Researcher: The target is a fibrinogen C-terminal domain-containing protein from Actinopterygii: MYTVKVLSKLRFPFPTDCSQELLNGALESGEVDIYPQGKEGRSVRVYCDMETDGGGWTVFQRRMNGRTDFYRTWTEYSAGFGNLSEEFWLGNDVLYNLTSVGPMSLRVDMRYGNKTVYAHYANFSIDSKERHYTLTVSGYTGNAGDSMRYHNSRPFSSWDKNPDPLGIHCARSYMGGWWYKNCYKTNLNGIYGANHDNQGIVWIDWKGKDVSIPFTEMKVRPSRFSPATHG

The starting nanobody, numbered sequentially, is: QVQLQESGGGLVQAGGSLRLSCAASGYKGKLLFMAWYRQAPGKEREFVAAIFWFGIANYADSVKGRFTISRDNAKNTVYLQMNSLKPEDTAVYYCAAVEEFSEDGEIYWGQGTQVTVSS

Predicted structure:
């Protein structure tokens, strides 16, 4: 059932993320326009998850079928790529804007066959492009195991830009764009379905390095969000 | 604890070749990758080449096409074949390795071997 919003009285006329869109009465998951930089900024089309853990999640990554190439340039990872209805990376510029306006939580949902796990991080942000989108992540809870902690404080790398001071080019070896650290405990932007050479979609603390995970979603929501406070 | 021992350094004429070796011991699991770094006098240590246990190699742009890294997994030994050597390649060459699944991604370093390329 679709909820029709009363356009003249929206609580958030320029929602900065999916949590505000949820509070406007959008109860179904799907594509919406948000304003990460507020009223004065450009709108950005995103996918909102309105169902998981009370909803209001802005999804920035999905893997599900292998149809989108994730071996992309720095410019492509900065701007985003893929299809919001299938596989995509939202873009590090948008993700920076989303995580720079207030405290954000990260949720990672993963599925293998009939088994589903998640990781939740109470604190998540990335730095600006000039600081190479450097990751801050802490406050783990969940049942997937904490594979992201290893990557805390690492710059983002792609095959054509390697800010790693050691010069080791993990992105070229593991075929993705990520916050690599000689090289990973998790790589969710690896090769879809690759169960060899450790090049797959990997969360080591759950499935090890040799099982590529066939479904992932990465999503953000304000840390102060309370699922029990919305309708 | 991983220990790395380099060999094969020496003096060579420009345009010549050298082959460096590095043998690893003291490891508990696989060595995820083994690598060569170099440090010229008055300069910072710089990346030269790395090879992963599954055979993929990375090279610095300055050596690509002239240097070849290879590895013998049975001996846990890495080699650096250096061809078409230039005076700019003069440096102490250090072997490096990382163990698979190390908690903090610790890098182990060798003591280095001198390579001198004369004009």
């Amino acid at each position: 059932m679709y909820t029709v919003k009363v356009l003249s009285k929206l609580r958030f006329p320029f929602p900065t993320d999916c949590s505000q869109e949820l509070l406007n009465g959008a109860l179904e998951s799907g594509e919406v326009d948000i304003y990460p930089q507020g009223k004065e900024g450009r709108s950005v089309r995103v996918y909102c998850d309105m169902e998981t853990d009370g909803g209001g999640w802005t999804v920035f990554q999905r893997r599900m079928n292998g149809r989108t190439d994730f071996y992309r340039t720095w410019t492509e990872y900065s701007a985003g790529f893929g299809n919001l209805s299938e596989e995509f990376w939202l873009g590090n510029d948008v993700l920076y804007n989303l995580t720079s306006v207030g405290p954000m939580s990260l949720r990672v949902d993963m599925r293998y066959g009939n088994k589903t796990v998640y990781a939740h991080y109470a604190n998540f942000s990335i730095d600006s492009k000039e600081r190479h989108y450097t990751l801050t992540v802490s406050g783990y809870t969940g049942n997937a195991g904490d594979s992201m902690r290893y990557h805390n404080s690492r710059p983002f790398s792609s095959w054509d830009k390697n800010p790693d001071p050691l010069g080791i080019h993990c992105a070229r070896s593991y075929m993705g764009g990520w916050w690599y650290k000689n090289c990973y405990k998790t790589n969710l932007n690896g090769i879809y379905g690759a169960n060899h050479d450790n090049q797959g979609i990997v969360w080591i603390d759950w499935k090890g390095k040799d099982v590529s995970i066939p479904f992932t979603e990465m999503k953000v929501r304000p840390s102060r969000f309370s699922p029990a406070t919305h309708g | 604890q991983v220990q790395l021992q380099e060999s094969g350094g020496g003096l060579v004429q420009a345009g010549g070749s050298l082959r460096l070796s590095c043998a690893a011991s003291g490891y508990k699991g696989k060595l995820l990758f083994m690598a060569w770094y170099r440090q010229a006098p008055g300069k910072e240590r710089e990346f030269v080449a790395a090879i992963f246990w599954f055979g993929i190699a990375n090279y610095a742009d300055s050596v690509k096409g002239r240097f070849t890294i290879s590895r013998d997994n049975a001996k846990n030994t890495v080699y650096l074949q250096m061809n078409s050597l230039k005076p700019e390649d003069t440096a102490v060459y250090y072997c490096a390795a990382v163990e698979e699944f190390s908690e903090d991604g610790e890098i182990y370093w060798g003591q280095g071997t001198q390579v001198t390329v004369s004009s």

Modeller: All structures and outcomes here are computed predictions, and none has been tested experimentally.

Researcher: What do the binder mutations L32S and W53H do? L32 in CDR1 grazes target Y174, N182 and C183, while W53 in CDR2 rests against target N198 and hydrogen-bonds to it.

Modeller: The variant ranks higher and becomes the incumbent, the design that further mutations build on. S32 has no consistent contact, and H53 only brushes N198. These sparser contacts don't explain the gain, and neither mutation can be credited alone.

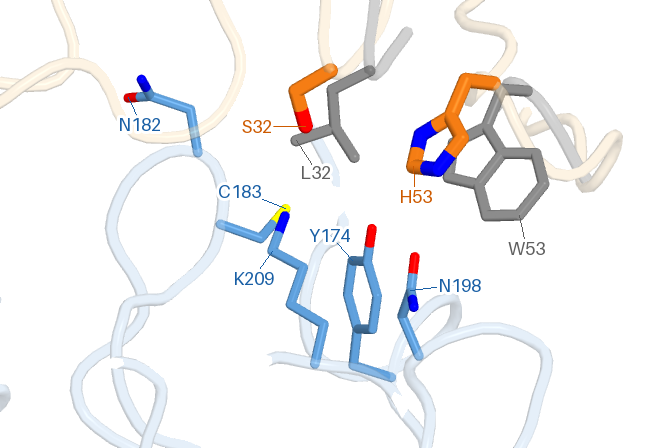
W53H and L32S near target Y174, N182, C183 and N198, with old side chains gray, new ones orange and target residues blue. Only one of the repeated predictions is pictured each time, with dashes for its possible hydrogen bonds; the text counts only contacts that most of the models share.

Researcher: What about F54L with G105H? F54 in CDR2 lies against target Y174, D197 and N198, and the backbone of G105 in CDR3 hydrogen-bonds to target N182.

Modeller: This is a far poorer predicted binder, so neither is kept. Its placement on the target is too uncertain to describe contacts. Losing an aromatic ring or crowding the glycine's site could be responsible.

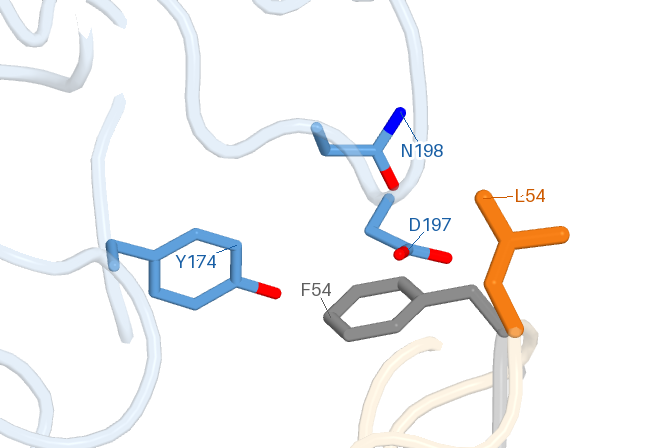
F54L with target Y174, D197 and N198.

Researcher: And I56Y with D104N? I56 in CDR2 skims target S173 and Q199, while D104 in CDR3 makes a backbone hydrogen bond to target K181.

Modeller: The ranking is about the same, and the incumbent stays. Y56 settles against target R172 and S173 without evident benefit. N104 keeps the bond, presumably because it needs only the main chain.

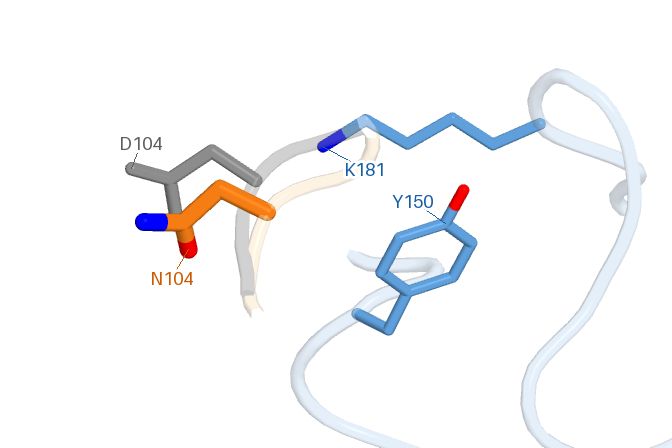
D104N with target Y150 and K181.

Researcher: Suppose S32L restores the leucine, alongside V98A in CDR3. S32 has no regular partner, and V98 lightly contacts target N182.

Modeller: The modelled interaction is essentially unchanged, so S32 and V98 remain. L32 again grazes target Y174, N182 and C183, and A98 still brushes N182. This hints that W53H drives the earlier gain, though V98A could mask a cost of leucine.

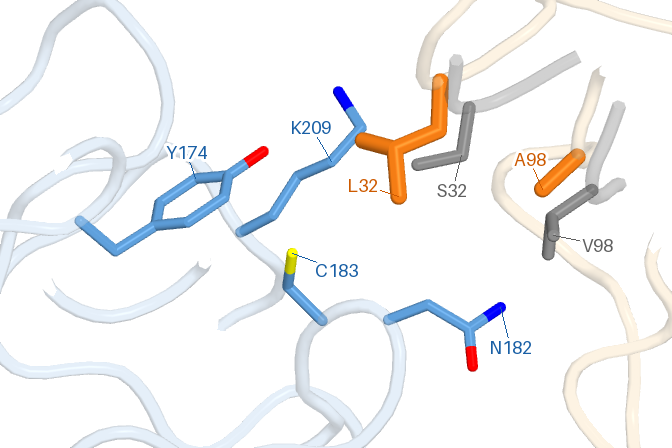
S32L and V98A with target Y174, N182, C183 and K209.

Researcher: What does G105Y do alone, replacing the glycine whose backbone bonds to target N182?

Modeller: It is predicted to destabilize the complex greatly and is dropped. Y105 hydrogen-bonds to target R154 and leans on R154 and K181, but the N182 bond disappears. So do the backbone bonds from binder S102 and D104 to target K185 and K181. The ring probably displaces this stretch of CDR3, costing more than its own contacts repay.

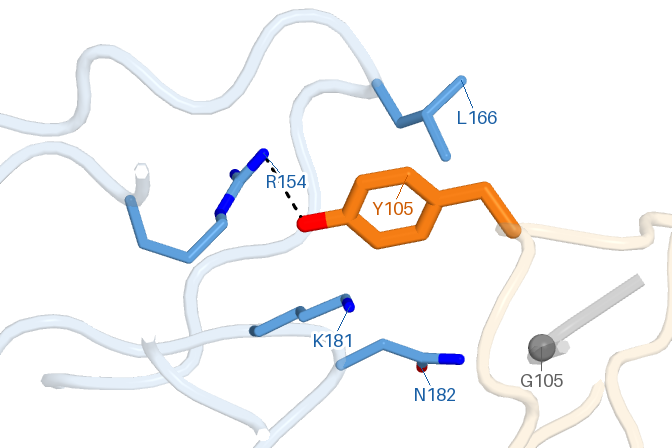
G105Y near target R154, K181 and N182, with the old binder overlaid on the new pose.

Researcher: How about G105M at that same glycine, together with F33Q? F33 in CDR1 sits against target I168 and N182.

Modeller: The pair is computed to be unfavorable and is set aside. Q33 retains only I168. M105 contacts target R154, K181 and N182 without the glycine's bond. Binder F101 gains contact with target K185, and binder E103 a backbone bond to K181, but the S102 and D104 bonds go, as does binder N58's bond to target H169. CDR3 again seems rearranged, although losing F33's ring may also matter.

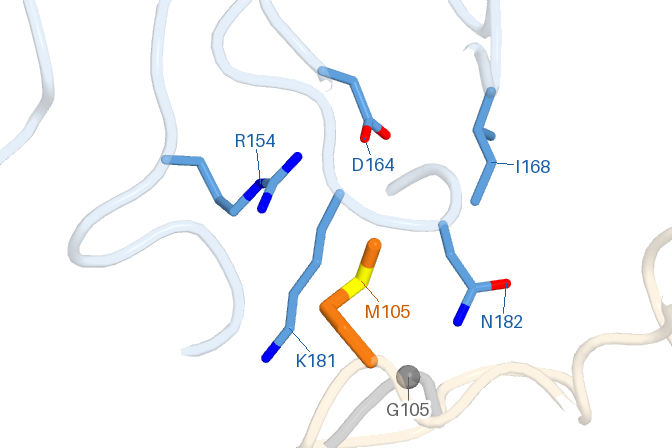
G105M near target R154, K181 and N182, with the old binder superimposed on the new pose.

Researcher: What if I56G removes the side chain that skims target S173 and Q199?

Modeller: The variant ranks about level with the incumbent, which stays. G56 makes no lasting contact, suggesting that the isoleucine contributes little.

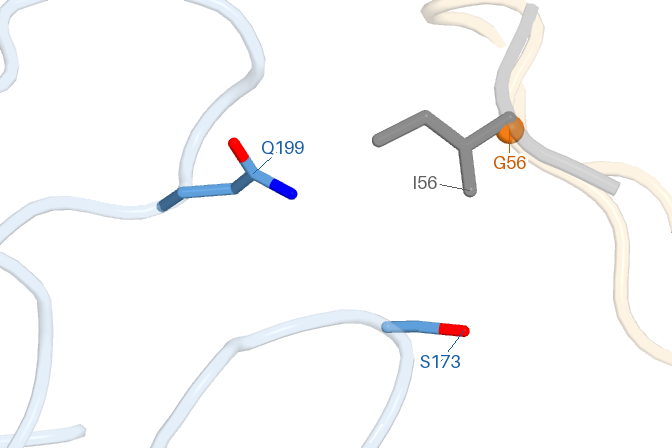
I56G with target S173 and Q199.

Researcher: And I56F there, combined with E100D? In the incumbent, E100 in CDR3 only just reaches target K209.

Modeller: The combination is computed to be roughly neutral and isn't adopted. F56 lies against target R172 and S173, and D100 forms a salt bridge with K209. Added contacts evidently don't guarantee a better prediction.

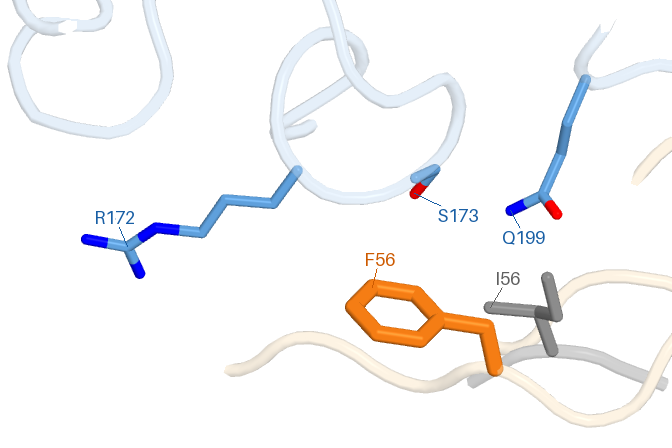
I56F with target R172, S173 and Q199.

Researcher: How do F54R and D104Y fare? F54 contacts target Y174, D197 and N198, and D104's backbone bonds to target K181.

Modeller: The modelled interaction gets much weaker, and the incumbent holds. R54 trades the ring's contacts for a salt bridge with target D210, while binder I56 gains packing against target Q199. Y104 keeps the backbone bond, so losing F54 is the likelier cause, though it isn't isolated.

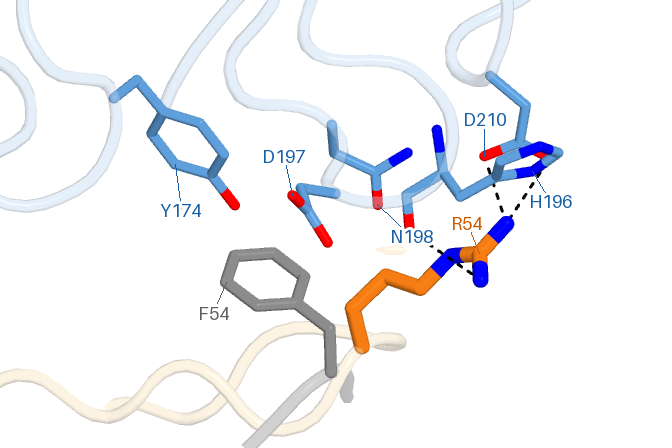
F54R with target Y174, D197, N198 and D210.

Researcher: What about N58D with S102K? N58 in CDR2 hydrogen-bonds to the backbone of target H169, and S102 in CDR3 bonds through its own backbone to target K185.

Modeller: That variant ranks lower and is discarded. D58 keeps the H169 bond and binder I56 gains contact with target Q199, but K102 loses the K185 bond and merely grazes target Y150. Either that loss or the new charges could account for the result.

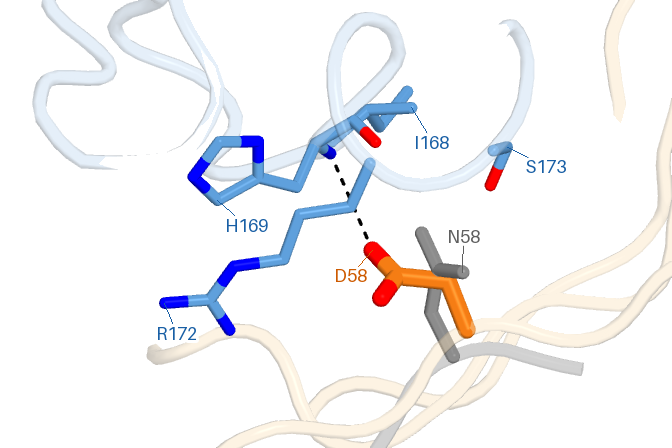
N58D with target I168, H169, R172 and S173.

Researcher: And N58T alone, at the residue bonded to target H169?

Modeller: It is a poorer predicted binder, so N58 stays. T58 loses the bond and only brushes target I168, H169 and S173. Binder I56 gains packing against S173, but binder F54 loses its packing against target Y174. Threonine is probably too short to stand in for asparagine's amide.

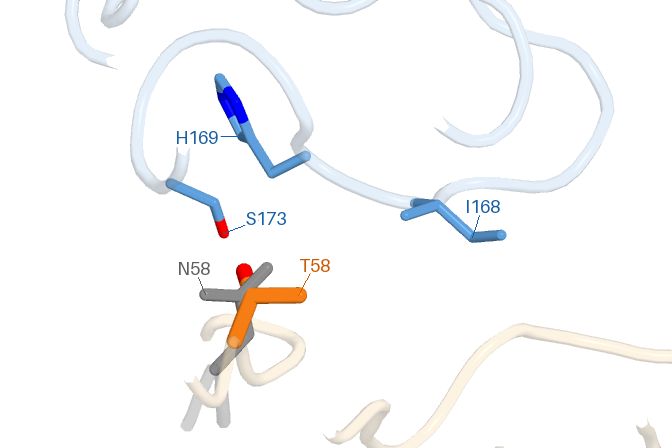
N58T with target I168, H169 and S173.

Researcher: What does the charge reversal E103K do? E103 in CDR3 has only glancing contact with target Y150 and K185.

Modeller: The predicted stability is about the same, and E103 is retained. K103 lies near target R149, another positive charge, but water may screen the repulsion.

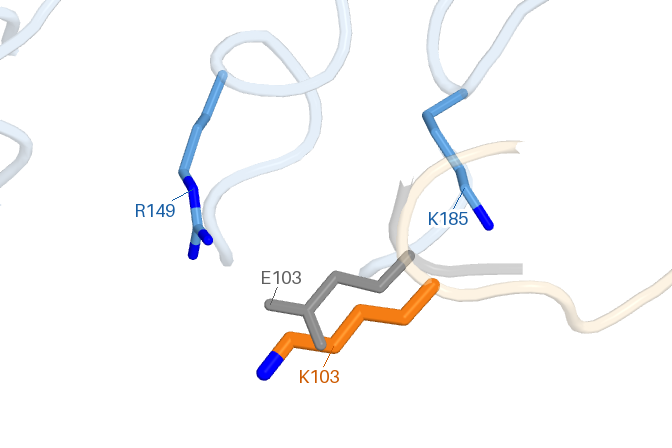
E103K with target R149 and K185.

Researcher: And S32E, where the binder's serine has no consistent contact?

Modeller: It is predicted to stabilize the complex and gives a new incumbent. E32 hydrogen-bonds to target Y174 and forms a salt bridge with target K209. Glutamate appears to have the reach and charge to engage both a hydroxyl and an amine, which neither serine nor leucine offers.

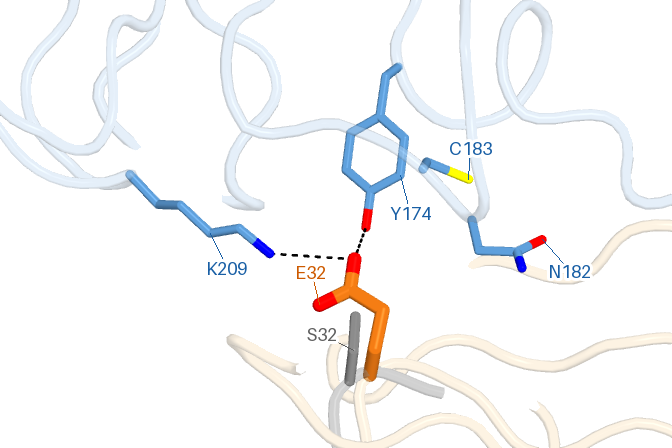
S32E with target Y174, N182, C183 and K209.

Researcher: What happens with N58F and G105Y together? N58 now rests against target H169 and hydrogen-bonds to its backbone and to target S173. G105 still bonds to target N182.

Modeller: The variant ranks far lower, and neither mutation is kept. F58 contacts target H169 and R172 without the hydrogen bonds. Y105 bonds to target D164 and lies against I168 and N182, but the backbone bonds from binder positions 105 and 102 vanish. G105Y is already very unfavorable alone, so N58F's share is unclear.

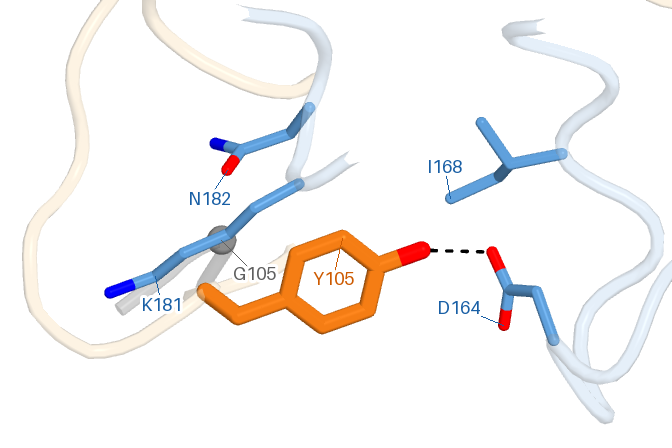
G105Y near target D164, I168 and N182, with the old binder overlaid on the new pose.

Researcher: How about K30R with I56S? K30 in CDR1 has no stable partner in the incumbent, and I56 still skims target S173 and Q199.

Modeller: The modelled interaction gets stronger, and both are carried forward. R30 grazes target N198, while S56 hydrogen-bonds to S173. A small hydroxyl may suit this polar spot, where variants with rings or glycine make little difference, but R30 could contribute too.

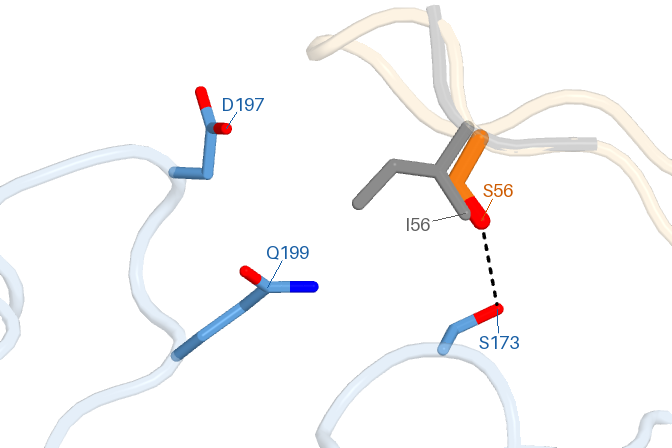
I56S with target S173, D197 and Q199.

Researcher: Which design is best overall?

Modeller: The incumbent, which differs from the start by K30R, L32E, W53H and I56S, is a far better predicted binder, with a confidently modelled interface: QVQLQESGGGLVQAGGSLRLSCAASGYKGRLEFMAWYRQAPGKEREFVAAIFHFGSANYADSVKGRFTISRDNAKNTVYLQMNSLKPEDTAVYYCAAVEEFSEDGEIYWGQGTQVTVSS

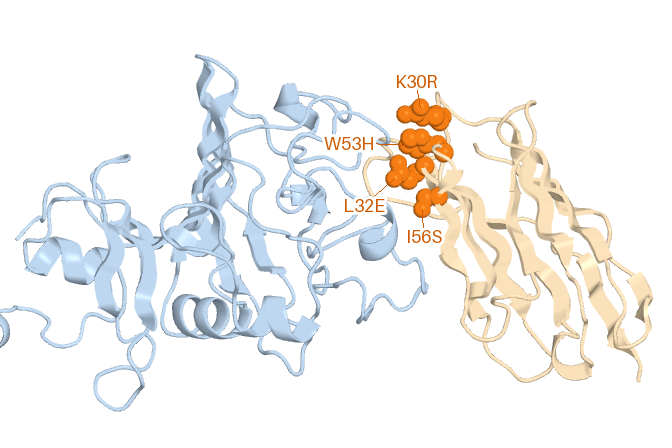
The whole final complex, with the target pale blue, the binder pale orange and side chains that differ from the start as orange spheres.

Researcher: What does this target want from a binder?

Modeller: The predictions favor a CDR3 whose backbone, at F101, S102, D104 and G105, hydrogen-bonds to the target loop containing K181, N182 and K185, with glycine kept at 105. They also favor phenylalanine at 54 against target Y174 and D197, asparagine at 58 near target H169 and S173, and glutamate at 32 for target Y174 and K209. H53 and S56 supply polar partners for target N198 and S173, though neither benefit is isolated.

Further modelled packing comes from binder F33, Y37, F47 and I107 around target L166 to I168, F52 against target S173, Y174 and C183, and F101 against target I204 and K209. Aromatic or hydrophobic side chains seem suitable there, but none is varied alone. The predictions argue against bulk at 105, and against trading F54's ring or the CDR3 backbone bonds for new side-chain contacts.